# Editing a minibinder against SarZ

The target is the HTH-type transcriptional regulator SarZ.

Target sequence: MTKTSDKVLCLENQLCFPLYACAKEVVRKYRKPLEELNLTYTQYIVMMALWQAGDLTEGEIGKCVHLDSGTLAPLLKRLEKQGMITRGRSEKDERKLVIKLTDEGQALKEKAKKVPAQMKGCLNLSDEEKTQLKKLLDKAMQGIGEE

Starting minibinder: GPKGSARFRRNYRAYQEITRRFMAAYDESLRLAKQQPEPTEEDKKIDKIVDELFDLFDKLYMAINFDEPNVEELLEEKAEKTEKLIKKVEKKNQ

Every structure and binding effect here is computed, and none is measured.

## Design 1: D47V+D58Q

Q: How does D47V+D58Q stack up against the incumbent, our starting design, on predicted binding?

A: Far behind it. In the incumbent, these helix 2 aspartates form salt bridges, D47 with target K81 and D58 with target R78. The variant cannot be placed reliably on SarZ. Both replacements are uncharged, so lost attraction is a likely cause, though their separate effects are unknown.

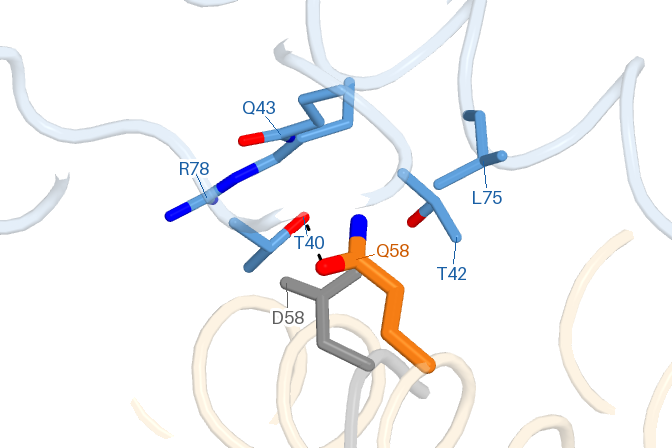
D58Q near target T40 and R78, with the old side chain gray, the new one orange and target residues blue. Only one of the repeated predictions is pictured each time, with dashes for its possible hydrogen bonds; the text follows the consensus of the predictions, so the two can differ.

## Design 2: D58E

Q: Is predicted binding preserved, improved, or reduced following D58E?

A: Preserved, and the incumbent stays. The longer glutamate keeps the salt bridge to target R78 and the contact with T40, adding hydrogen bonds to target T40 and T42. Binder Y15 also gains one to target T71. The extra bonds bring no clear benefit, so the retained charge may be what counts.

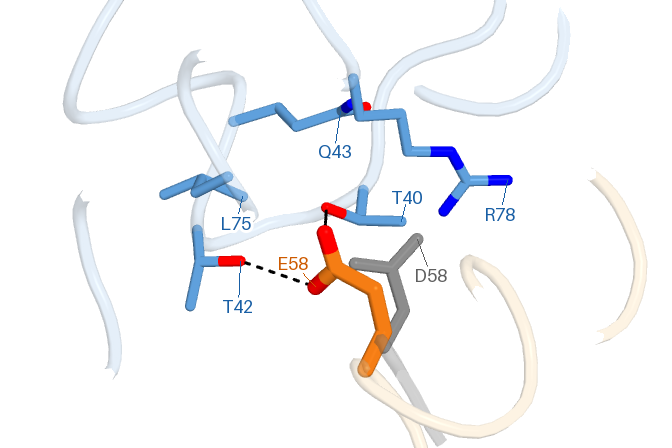
D58E beside target T40, T42 and R78.

## Design 3: T19H

Q: So if I introduce T19H, does predicted binding go down?

A: Yes, it drops sharply. T19, on binder helix 1, only grazes target G70 and P74, yet histidine here leaves the binding arrangement uncertain. Its ring is probably too bulky for the gap. A light contact need not mean there is room to spare.

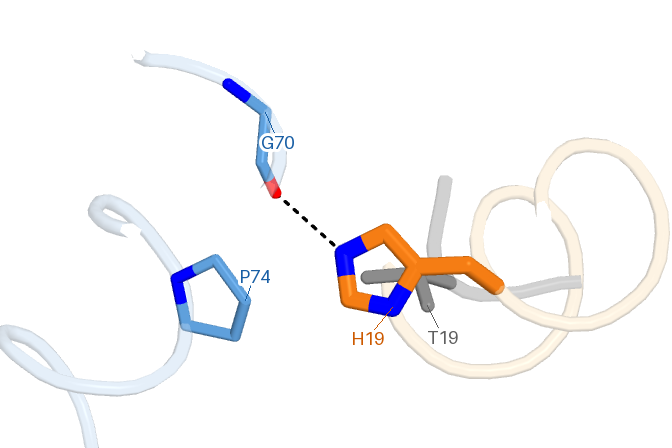
T19H opposite target G70 and P74.

## Design 4: F57A+F66L

Q: What's the verdict on F57A+F66L?

A: Unfavourable, with weaker predicted binding. On helix 2, F57 covers target T71, P74 and L75, while F66 lies against target Y20, A23, K24 and V27. Alanine loses the first patch. Leucine keeps the backbone hydrogen bond to Y20 and still meets Y20 and K24, but misses A23 and V27. Less buried nonpolar surface at either site could explain the drop.

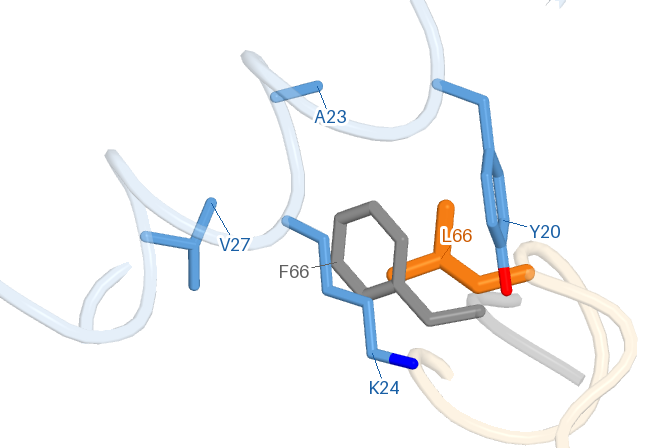
F66L among target Y20, A23, K24 and V27.

## Design 5: F54I

Q: How does F54I compare with the incumbent on predicted binding?

A: It falls far behind. F54, on helix 2, rests against target K77, R78 and K81, whose long side chains offer nonpolar stems beneath their charged tips. With isoleucine, no dependable complex emerges. A flat ring probably fits those stems better than a short, branched group.

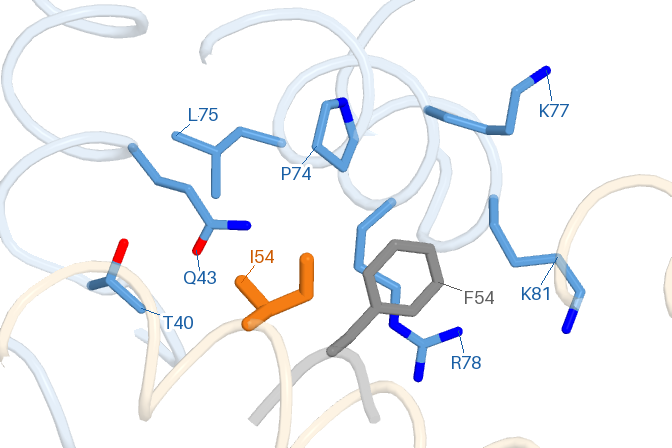
F54I near target K77, R78 and K81.

## Design 6: F54W+F57K

Q: Is binding predicted to be preserved, improved, or reduced after F54W+F57K?

A: Greatly reduced, with no trustworthy placement on the target. Tryptophan may crowd the space F54 fills beside target K77 and R78. Lysine brings a positive charge to the largely nonpolar patch F57 covers, close to those same basic residues. Either edit could be responsible.

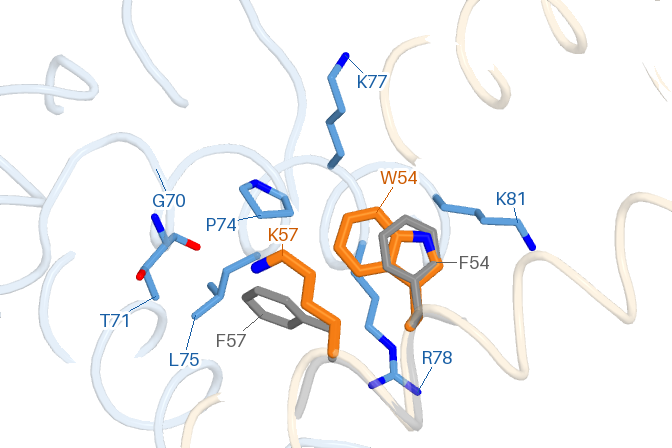
F54W+F57K laid onto the earlier design's pose, near target P74, L75, K77 and R78.

## Design 7: D47G

Q: If I introduce D47G, is binding expected to go down?

A: Yes, it drops. Glycine gives up the salt bridge to target K81, and binder V50 and F54 lose touch with that lysine too. New contacts from binder Y12, Y15 and D58 to target D68, T71 and T42, respectively, do not compensate. The aspartate may hold K81 in place, and flexible glycine may also loosen helix 2.

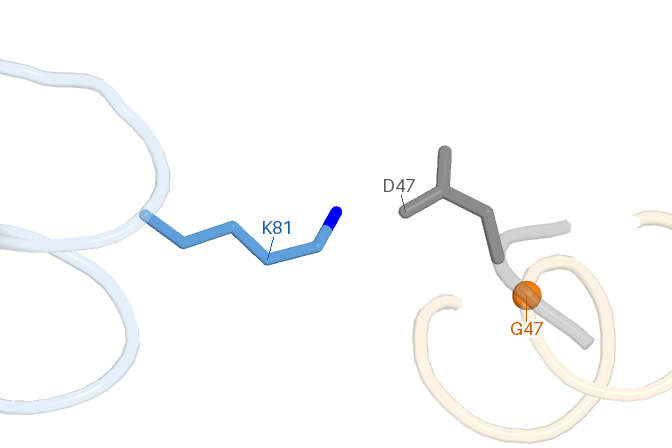
D47G next to target K81.

## Design 8: Y61L

Q: What's the verdict on Y61L?

A: Neutral. Predicted binding is about the same, and the incumbent stays. Y61, on helix 2, reaches target T42, L67 and T71, whereas leucine touches only T71. The ring's extra reach seems to contribute little.

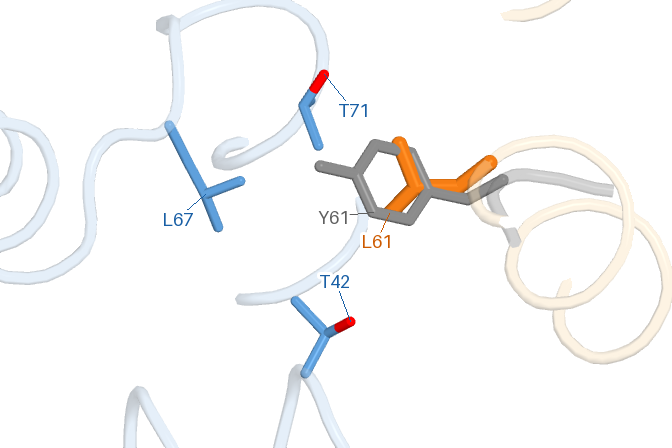
Y61L with target T42, L67 and T71.

## Design 9: D58S

Q: How does D58S stack up against the incumbent in the predictions?

A: Far behind it, with its position on SarZ unresolved. Short, neutral serine cannot replace the salt bridge to target R78. Since glutamate is tolerated here and the variant containing D58Q also fares badly, negative charge looks like the essential feature.

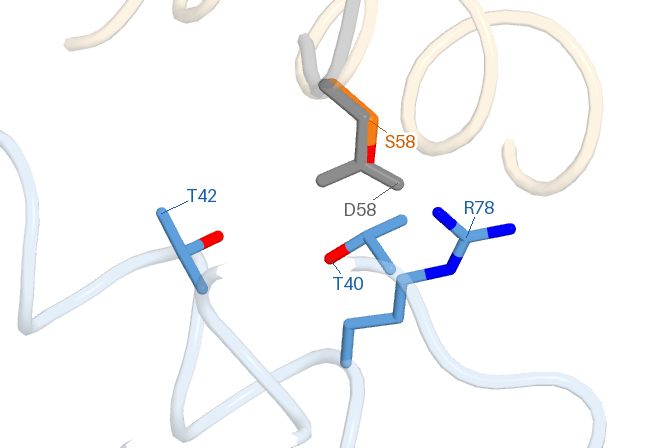
D58S laid onto the earlier design's pose, beside target T40, T42 and R78.

## Design 10: E68S

Q: Does E68S preserve, improve, or reduce modelled binding?

A: It reduces it. Binder E68, in the loop after helix 2, forms salt bridges with target K24 and R28. Serine makes no lasting contact with SarZ, presumably because it lacks both the charge and the reach.

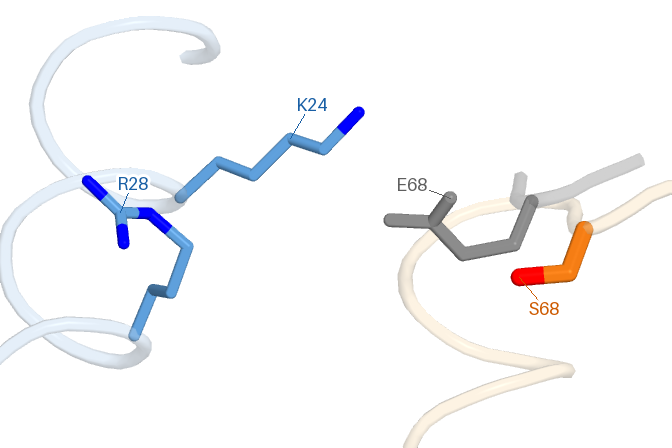
E68S facing target K24 and R28.

## Design 11: F54Y+D58E

Q: So if I introduce F54Y+D58E, does predicted binding go down?

A: Yes, steeply, and no reliable binding arrangement is found. D58E alone is neutral, which points to the tyrosine's added hydroxyl or to the combination. Both positions meet target R78 in the incumbent, so enlarging them together might crowd it.

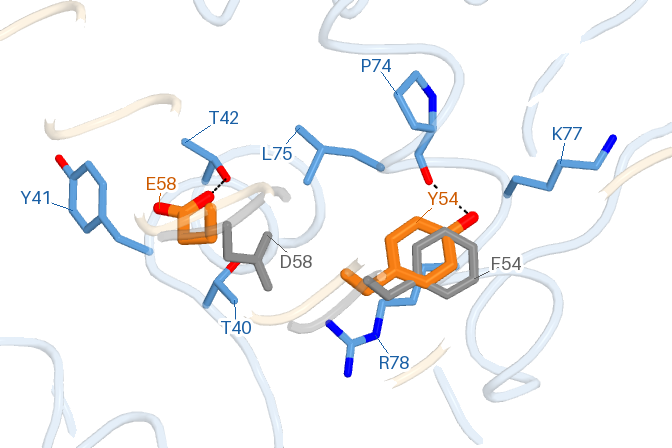
F54Y+D58E around target T40, K77 and R78.

## Design 12: F66V

Q: What's the verdict on F66V?

A: Strongly unfavourable, with much weaker predicted binding. Valine keeps the backbone hydrogen bond to target Y20 and contacts with Y20 and K24, but loses A23 and V27. It is probably too small to fill the site. Leucine keeps the same partners in design 4, so the contacts alone do not explain why this drop is larger.

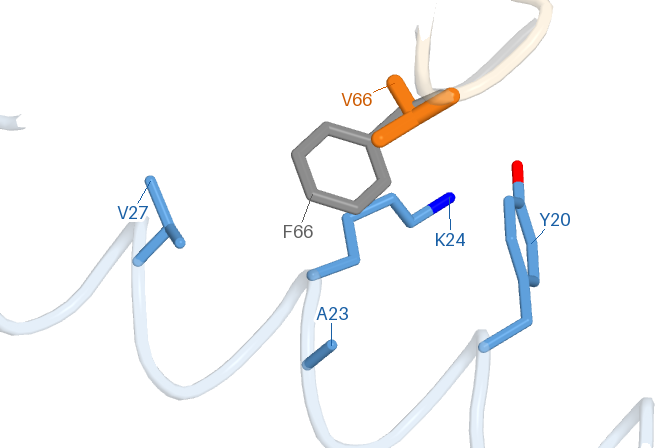
F66V against target Y20, A23, K24 and V27.

## Design 13: N65Q

Q: Where does N65Q stand against the incumbent on predicted binding?

A: Ahead of it, so this becomes the new incumbent. Neither side chain at this helix 2 position makes sustained contact with SarZ. Binder Y15 gains a hydrogen bond to target T71, but that bond also appears in designs 2 and 7 without an improvement. Glutamine generally suits helices better than asparagine, so it may steady the helix beside binder F66.

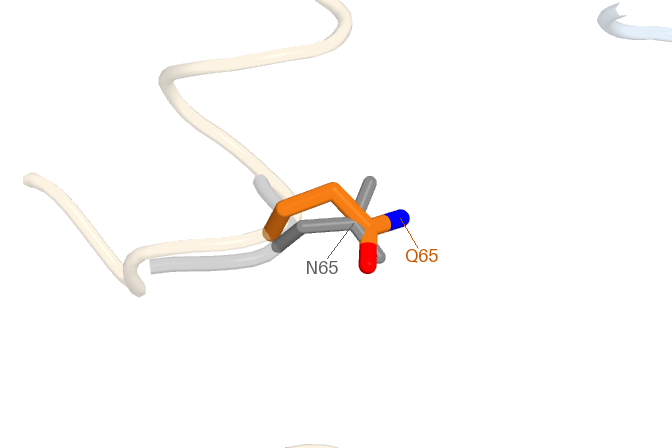
N65Q, with no target residue close enough to draw.

## Design 14: Y15L+F54Y

Q: Is predicted binding preserved, improved, or reduced following Y15L+F54Y?

A: Preserved, so the N65Q design remains the incumbent. Leucine on helix 1 gives up the hydrogen bond to target T71. Y54 keeps the contacts with target K77, R78 and K81 and adds P74, while losing a backbone hydrogen bond to R78. Tyrosine can therefore fit here, and its effect seems to depend on the rest of the binder, given design 11.

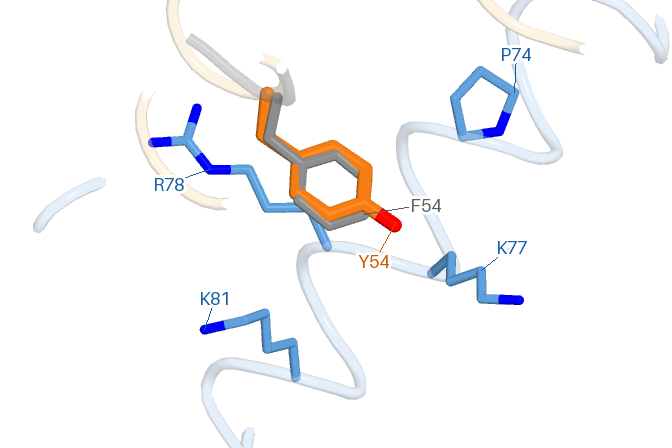
F54Y beside target P74, K77, R78 and K81.

## Design 15: K78Y+K81L

Q: If I introduce K78Y+K81L into the binder, is binding expected to go down?

A: No, it goes up, and both edits join N65Q in the new incumbent. These helix 3 positions make no persistent contact with SarZ before or after, and binder Y15 loses its hydrogen bond to target T71, so contacts do not explain the gain. Removing positive charge may help against a basic surface, or the binder may fold more snugly. Neither edit is tested alone.

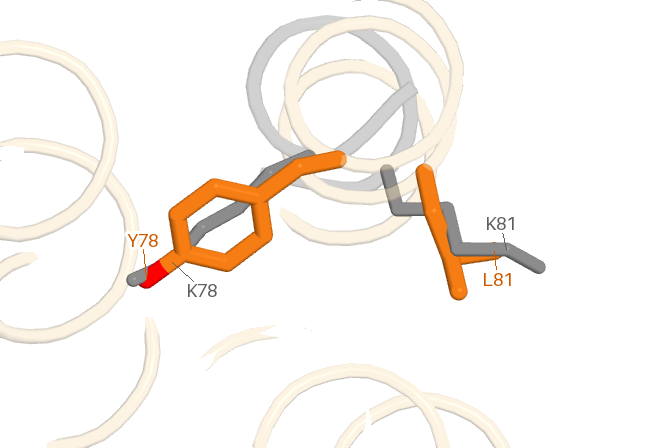
Binder edits K78Y+K81L, with no target residue close enough to draw.

## Design 16: F57W+F66L

Q: What's the verdict on F57W+F66L?

A: Unfavourable, with weaker predicted binding. W57 still covers target T71, P74 and L75. L66, however, leaves target Y20, A23 and V27, touching K24 and R28 and switching its backbone hydrogen bond to K24. Binder M62 loses target V27 and Y41, and binder E68 loses its salt bridge to K24. This end of the interface seems to shift, though either edit could drive that.

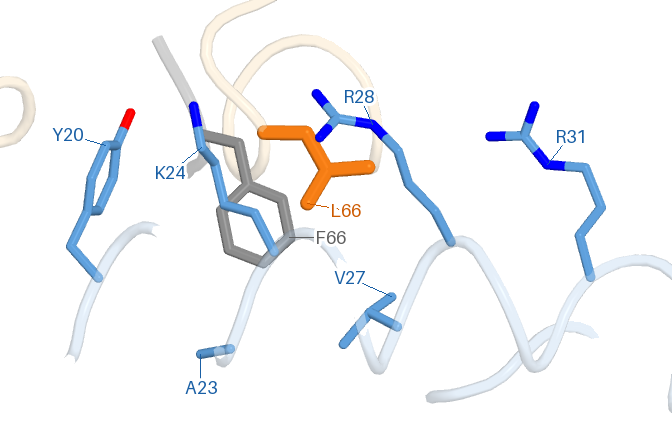
F66L near target Y20, K24, V27 and R28.

## What SarZ wants from a binder

The best design overall is N65Q+K78Y+K81L. It has a confidently modelled interface and is predicted to bind far better than the start.

Final sequence: GPKGSARFRRNYRAYQEITRRFMAAYDESLRLAKQQPEPTEEDKKIDKIVDELFDLFDKLYMAIQFDEPNVEELLEEYAELTEKLIKKVEKKNQ

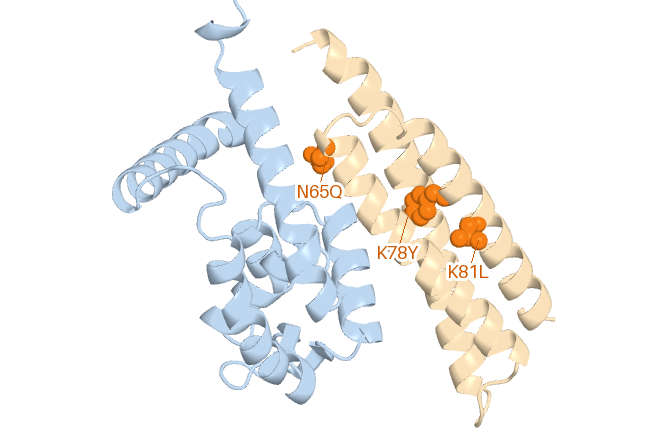
The final complex, with the target pale blue, the binder pale orange and side chains that differ from the start as orange spheres.

The predictions favor acidic side chains opposite SarZ's lysines and arginines. Binder D47 pairs with target K81, aspartate or glutamate at 58 with target R78, and binder E68 with target K24 and R28. Binder D27, D51 and D55 form further salt bridges, although no edit tests them.

They also favor aromatic rings along helix 2. F66 covers target Y20, A23, K24 and V27, and F54 lies against target K77 and R78, with tyrosine tolerated there in one setting. F57 covers target T71, P74 and L75, but is only ever changed alongside another ring. Position 61 is more forgiving and accepts leucine.

The changes the predictions disfavor are neutralizing positions 47, 58 or 68, swapping F54 or F66 for a smaller branched side chain, and adding bulk at T19. The predicted gains come from positions without direct target contacts, while the central interface residues stay as they began.